User: The target is a HicB family antitoxin from a Poribacteria bacterium: MVAMGYKDYIAHIFYSEEDGCFVGDLVGIRDIVCFHADSLEEIRTVFEETVNDYVLMCEELGRPAQKPVLENQAVAAG
The starting antibody Fv is: VH: EVQLVESGGGLIQPGGSLRLSCAASGLTSPGFPLSWVRQAPGKGLEWVSVLAQRDLTRYAGSVKGRFTISRDNSKNTLYLQMNSLRAEDTAVYYCARGGPSGEMDVWGQGTTVTVSS VL: DIQMTQSPSSLSASVGDRVTITCRASQSIGYSLNWYQQKPGKAPKLLIYAADYLESGVPSRFSGSGSGTDFTLTISSLQPEDFATYYCQQIDKSGTITFGPGTKVDIK

Predicted starting complex, target first:
Amino acid sequence: MVAMGYKDYIAHIFYSEEDGCFVGDLVGIRDIVCFHADSLEEIRTVFEETVNDYVLMCEELGRPAQKPVLENQAVAAG
Amino acid sequence: EVQLVESGGGLIQPGGSLRLSCAASGLTSPGFPLSWVRQAPGKGLEWVSVLAQRDLTRYAGSVKGRFTISRDNSKNTLYLQMNSLRAEDTAVYYCARGGPSGEMDVWGQGTTVTVSS
Amino acid sequence: DIQMTQSPSSLSASVGDRVTITCRASQSIGYSLNWYQQKPGKAPKLLIYAADYLESGVPSRFSGSGSGTDFTLTISSLQPEDFATYYCQQIDKSGTITFGPGTKVDIK
Repeated sequence: MVAMGYKDYIAHIFYSEEDGCFVGDLVGIRDIVCFHADSLEEIRTVFEETVNDYVLMCEELGRPAQKPVLENQAVAAG
Repeated sequence: EVQLVESGGGLIQPGGSLRLSCAASGLTSPGFPLSWVRQAPGKGLEWVSVLAQRDLTRYAGSVKGRFTISRDNSKNTLYLQMNSLRAEDTAVYYCARGGPSGEMDVWGQGTTVTVSS
Repeated sequence: DIQMTQSPSSLSASVGDRVTITCRASQSIGYSLNWYQQKPGKAPKLLIYAADYLESGVPSRFSGSGSGTDFTLTISSLQPEDFATYYCQQIDKSGTITFGPGTKVDIK
């Protein structure tokens, strides 16, 4: 499992044997934002595009894009 | 305003094939997931398939291997190709737009598929 | 696969009653639970998203609560127009979606 950051978002990335590709999830938010790529070379670009698209989707829905709750990890456990 | 209009339903014999279409208007962001959800007469809602960002696809186990979701970006149209149809596939088929929480905030009015000999 | 259950399967209540519908997931889904209302012959209508956020245009008598495996939809004061079937719906990390079996609410 690999972690990456972009515009305050963090993704956890792993290889999915079921899907035959790399899969990433944004962490620390309630929204379900995921992406995939066939190689680690592609995954950074896909991650960044996914974050940008997520922000645009939230704007179109009229909702603030959620920011990760990564400080005070004990709060996330509650 | 976002609108979804399904079409392509009809009467088909078991074993047949049918392609449903969902014409979308008012969508401006490429990241919106689009789903097919069906409802058999007198029954509850059953999710069928989703086409998510960057063409990630998922299928319900009951249709996996028989149904294929796809889209034509030039036409803003979502498709559901249904092969090897069975009587239990009889339902109203809805197209729905998803949001970032997996919610479906815009629904079409549905198109009816009847699989009968 | 994540299984969803709803309780009760049906109920009858009077106008003004507080109605509570529960939804349970077979494993933790965090806050990834949405609620819908469906009236006969109509497409479903989103009420609550992400466990407890009220969708725009939905009356404030509707509220959602819960996280993990147990979730509740509450109608604080049932109105005649609330006669409908209510569904919960989850999405898992893989993007797979499951609806609950539904709860039918009849007005006495």
Where does it sit?

Reply: Across a target helix bearing Asp53, Met57, Glu60 and Leu61, the loop around Arg30 and Ile32, and the strand holding Cys34 and His36. All structures and outcomes here are computed, with no experimental check. Numbering is sequential along each chain; antibody residues are marked VH or VL, and the rest are the target's. The best design so far is the template for each variant.

User: What about lysine in place of VH Phe32, which lies against Met57, Glu60 and Leu61, and histidine in place of VH Arg58, which pairs with Asp19?

Reply: The variant is a poorer predicted binder. Lysine keeps those neighbors and pairs with Glu60, but histidine loses Asp19. Either the broken salt bridge or a charge beside hydrophobic residues could be responsible.

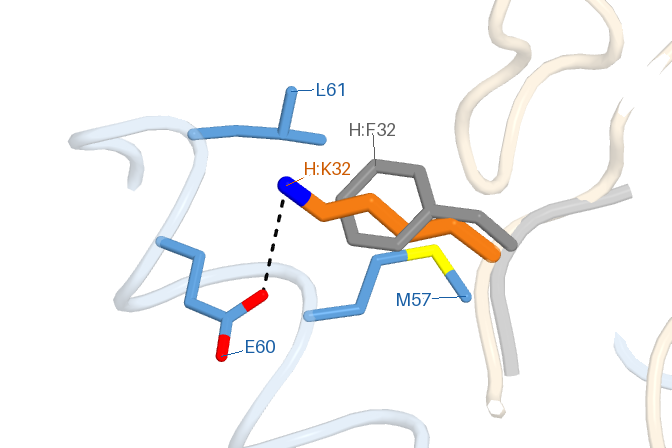
Lysine replaces VH Phe32 beside Met57, Glu60 and Leu61, with the old side chain gray, the new orange and target residues blue. In every panel, a dashed line is a polar contact in that particular model; the description keeps to bonds found in a majority of the models.

User: And tyrosine in place of VH Ser29, which hydrogen-bonds to Glu60, with tryptophan in place of VL Tyr53, which rests on Arg30?

Reply: Predicted binding is about level, so the template stays. Tyrosine loses Glu60 and tryptophan only grazes Arg30, suggesting neither original contact is essential.

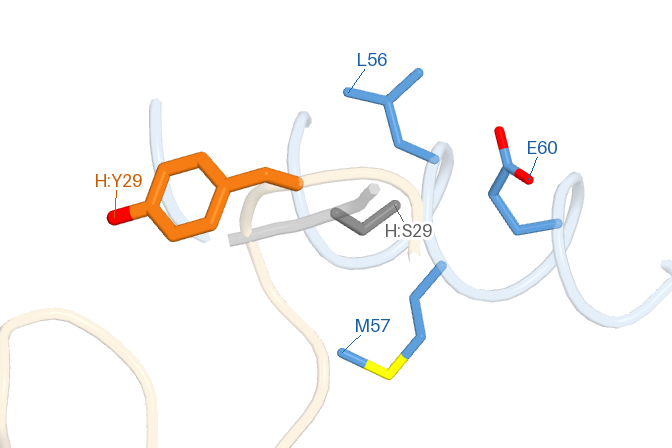
Tyrosine replaces VH Ser29 near Leu56, Met57 and Glu60.

User: Phenylalanine in place of VH Met104 and tyrosine in place of VL Gly95, neither of which has a steady target contact?

Reply: This is more likely to bind, by the model, and becomes the template. Tyrosine reaches Ile32 and Cys34, plausibly covering hydrophobic surface that glycine cannot. Phenylalanine stays off the target, though it could contribute indirectly.

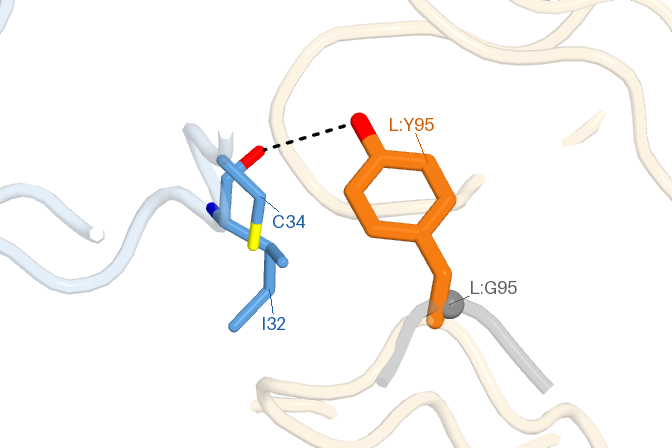
Tyrosine replaces VL Gly95 beside Ile32 and Cys34.

User: Asparagine in place of VH Ser29, whose backbone bonds to Glu60, and leucine in place of VH Phe32, over Met57, Glu60 and Leu61?

Reply: That gives a poorer predicted binder. The backbone bond survives, but leucine touches only Met57. The smaller side chain probably covers too little of the helix.

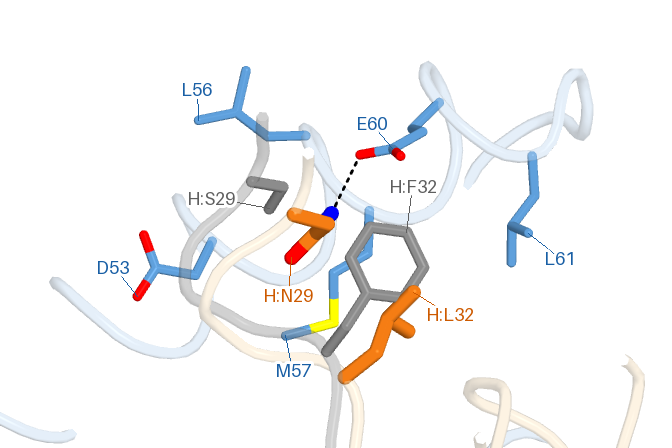
Asparagine and leucine replace VH Ser29 and Phe32 near Met57, Glu60 and Leu61.

User: Serine in place of VH Gly26, which brushes Glu60, and glycine in place of VH Ser29, with its backbone bond?

Reply: It is about as likely to bind, by the model, and the template stands. Serine makes no steady contact and glycine merely skims Glu60, so that bond again looks dispensable.

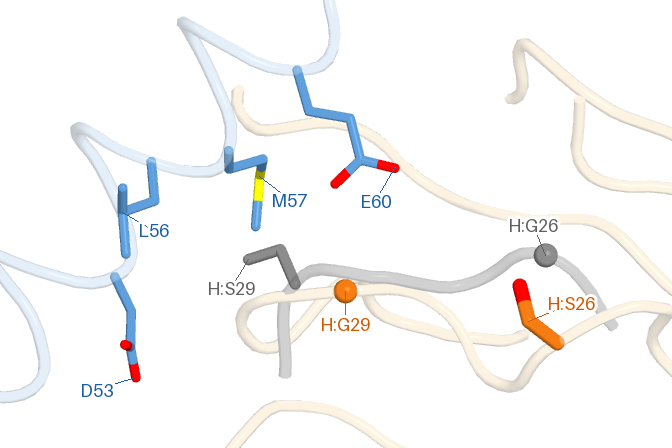
Serine and glycine replace VH Gly26 and Ser29 near Glu60.

User: Histidine in place of VH Ser101, hydrogen-bonded to Asp31, and tyrosine in place of VL Lys93, paired with Asp25?

Reply: By the model, this is less likely to bind. Histidine contacts Arg30 instead, the new tyrosine hardly reaches Ile32 and Cys34, and VL Tyr95 loses Ile32. Crowding or the missing salt bridge may explain it.

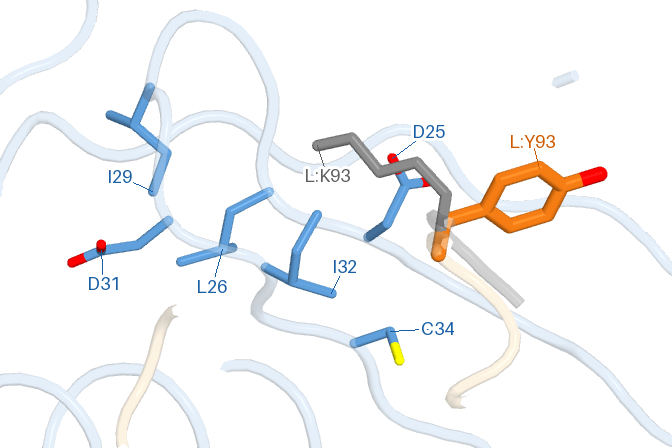
Tyrosine replaces VL Lys93 near Asp25, Ile32 and Cys34.

User: Aspartate in place of both VH Leu56, against His36, and VH Glu103, paired with Arg63?

Reply: Predicted binding hardly moves, and neither change is kept. His36 contact fades and VH Arg58 loses Asp19, but the Arg63 salt bridge holds. Apparently the shorter acid suffices there.

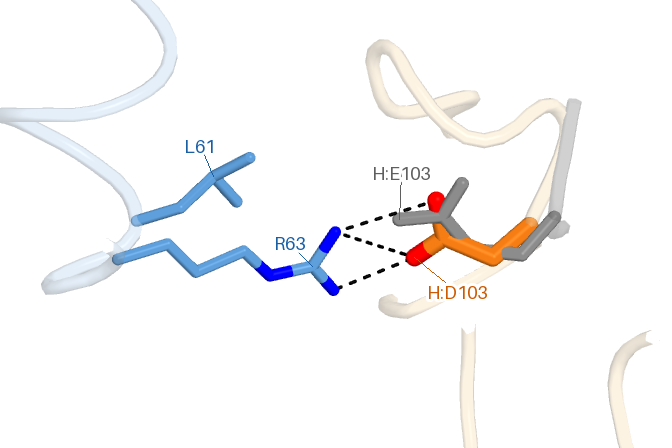
Aspartate replaces VH Glu103 near Leu61 and Arg63.

User: Next is tryptophan in place of VH Pro100, which nestles among Asp31, Tyr54, Met57 and Leu61 and bonds backbone to backbone with Ile32. With it comes glutamine in place of VL Tyr53, now only brushing Arg30.

Reply: The result is a far poorer predicted binder. Tryptophan keeps the backbone bond and gains Val33 but loses Leu61; glutamine still brushes Arg30. The pocket may suit compact, rigid proline better than a bulky ring.

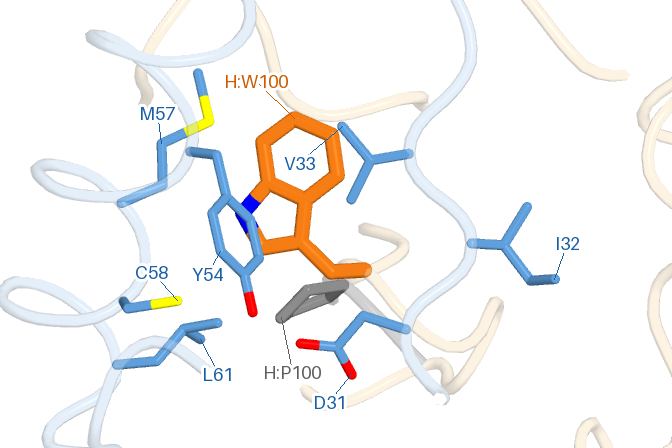
Tryptophan replaces VH Pro100 among Asp31, Val33, Tyr54, Met57 and Leu61.

User: Alanine in place of VH Ser101, bonded to Asp31, and aspartate in place of VL Tyr53, at the edge of Arg30?

Reply: This is a better predicted binder, and both changes carry forward. Yet alanine scarcely touches Asp31, aspartate has no steady partner, and VL Ala50 and Asp52 lose their bonds to Arg30. The contacts don't explain the gain.

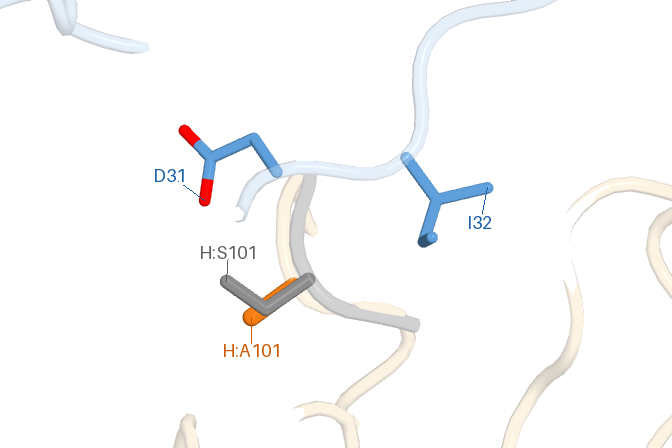
Alanine replaces VH Ser101 near Asp31 and Ile32.

User: Valine in place of VH Gly31, lightly touching Asp53 and Met57, and alanine in place of VH Gly99, lightly touching Met57?

Reply: The variant is more likely to bind, by the model, and takes over as template. Valine settles against Asp53, Leu56 and Met57, while alanine skims Met57, Leu61 and Arg63. Added hydrophobic contact, or stiffer loops, may outweigh two lost polar bonds from VL to Arg63.

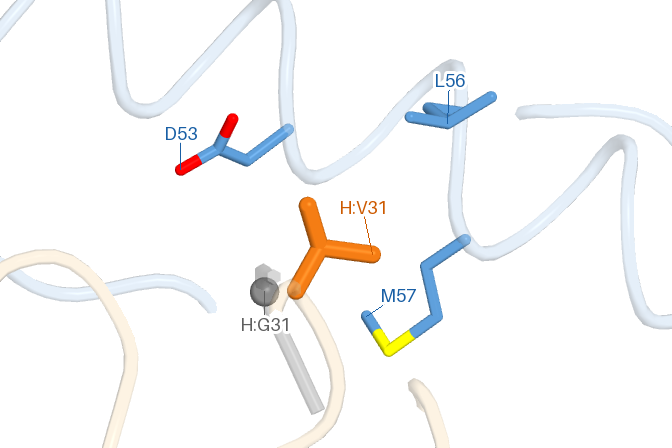
Valine replaces VH Gly31 beside Asp53, Leu56 and Met57.

User: Asparagine in place of VL Ser32, which grazes Arg30 and Ile32, and serine in place of VL Ile97, which has no steady contact?

Reply: Together they make a poorer predicted binder. Their own contacts are unchanged, but VH Arg54 loses its salt bridge with Asp53. Any effect is probably indirect, perhaps through weakened loop support.

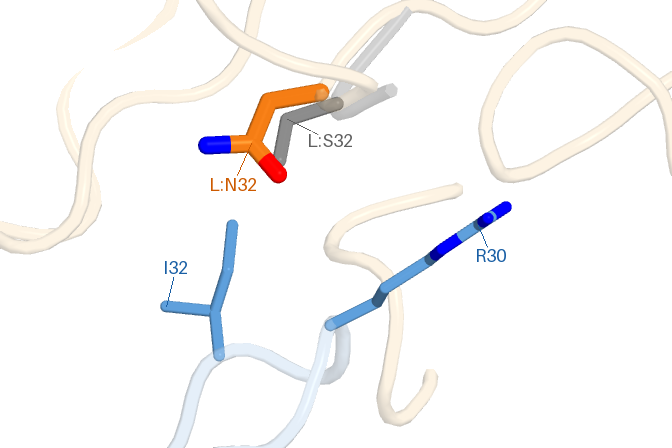
Asparagine replaces VL Ser32 near Arg30 and Ile32.

User: Glycine in place of VH Val31, against Asp53, Leu56 and Met57, and phenylalanine in place of VH Pro100, now against Asp31, Met57, Cys58 and Leu61?

Reply: It is less likely to bind, by the model. Phenylalanine adds Val33 and Tyr54, but glycine gives up nearly all of valine's contact. Either that gap or another large ring in the pocket could be the cost.

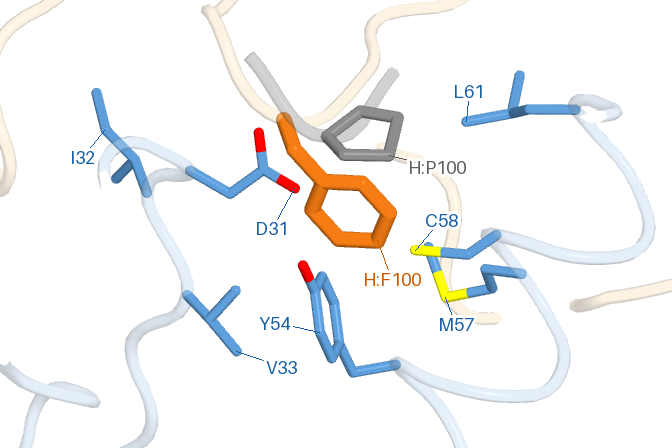
Phenylalanine replaces VH Pro100 among Val33, Tyr54, Met57, Cys58 and Leu61.

User: Lysine in place of VH Glu103, Arg63's partner, and tryptophan in place of VL Tyr95, which covers Ile32 and Cys34?

Reply: By the model, this is far less likely to bind. Lysine loses Arg63, while tryptophan hydrogen-bonds to Cys34's backbone but leaves Ile32. Charge repulsion is plausible, especially as aspartate is tolerated at VH 103, though tryptophan may share the blame.

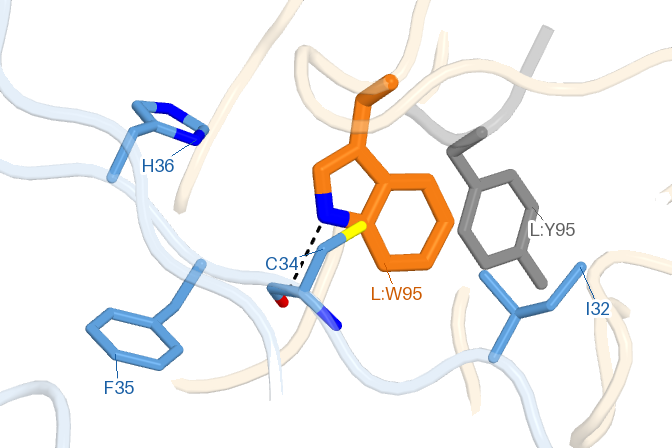
Tryptophan replaces VL Tyr95 near Ile32 and Cys34.

User: Phenylalanine in place of VH Pro33, which skims Met57, and asparagine in place of VH Arg54, which lies on Val46 and pairs with Glu49 and Asp53?

Reply: The variant is a much poorer predicted binder. Asparagine bonds to His36 but forfeits both salt bridges. The new phenylalanine finds no steady contact, and neighboring VH Val31 and Phe32 lose helix contacts, suggesting a disturbed loop.

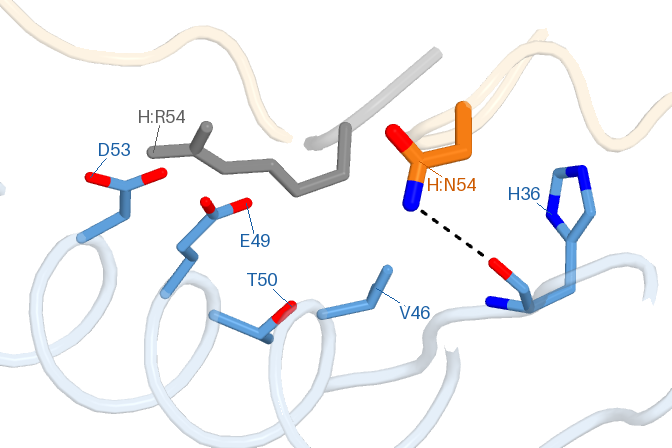
Asparagine replaces VH Arg54 near His36, Val46, Glu49 and Asp53.

User: Asparagine in place of VH Asp105, which brushes Leu61, and tyrosine in place of VL Lys93, now only brushing Asp25, Ile32 and Cys34?

Reply: This is far less likely to bind, by the model. Asparagine still brushes Leu61 and tyrosine rests on Ile32, so the contacts offer no clear explanation.

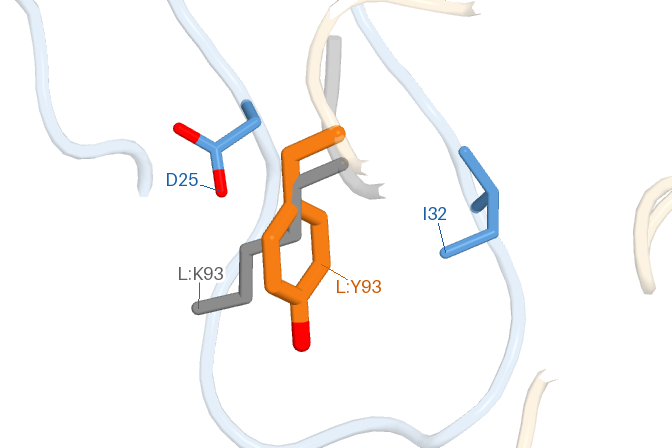
Tyrosine replaces VL Lys93 near Asp25 and Ile32.

User: Phenylalanine in place of VH Arg54, partner of Glu49 and Asp53, and glycine in place of VL Tyr31, which lies on Arg30?

Reply: These yield a poorer predicted binder. Phenylalanine touches Val46 and Glu49 but cannot form salt bridges, and glycine loses Arg30, though VL Asp53 now pairs with it. The acidic patch probably prefers a positive partner.

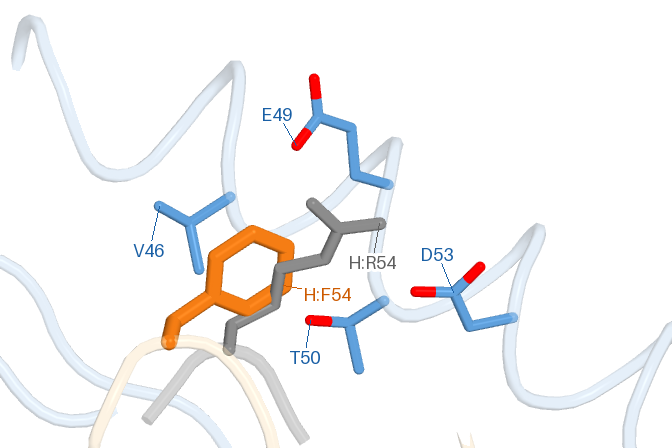
Phenylalanine replaces VH Arg54 near Val46, Glu49 and Asp53.

User: Which design comes out best overall?

Reply: The one carrying VH Val31, Ala99, Ala101 and Phe104 with VL Asp53 and Tyr95. It is a far better predicted binder than the start, with a confidently modelled interface: VH: EVQLVESGGGLIQPGGSLRLSCAASGLTSPVFPLSWVRQAPGKGLEWVSVLAQRDLTRYAGSVKGRFTISRDNSKNTLYLQMNSLRAEDTAVYYCARGAPAGEFDVWGQGTTVTVSS VL: DIQMTQSPSSLSASVGDRVTITCRASQSIGYSLNWYQQKPGKAPKLLIYAADDLESGVPSRFSGSGSGTDFTLTISSLQPEDFATYYCQQIDKSYTITFGPGTKVDIK

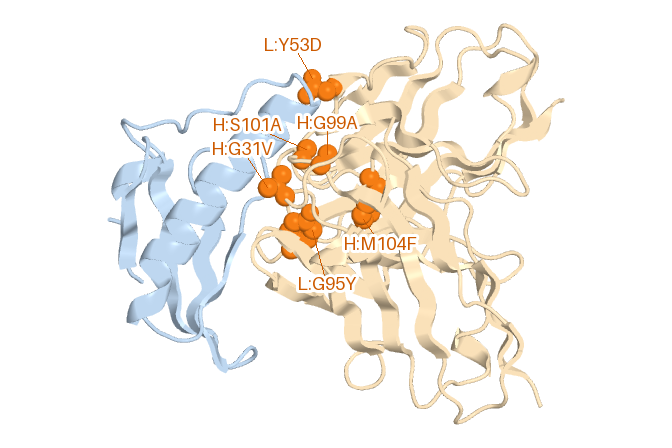
The final complex shows the target pale blue, the binder pale orange and changed side chains as orange spheres.

User: What does this target want?

Reply: The predictions favor hydrophobic coverage: VH Val31 and Phe32 on the helix around Met57, compact VH Pro100 with its backbone bond to Ile32, and VL Tyr95 over Ile32 and Cys34. Around these, they favor matching charges: VH Arg54 for Glu49 and Asp53, and an acid at VH 103 for Arg63. VH Ser29's hydrogen bonds seem expendable.

They disfavor large rings at VH 100, lysine or leucine at VH 32, uncharged replacements at VH 54, lysine at VH 103 and tyrosine at VL 93. Every variant combines two changes, so each single-position preference remains an inference.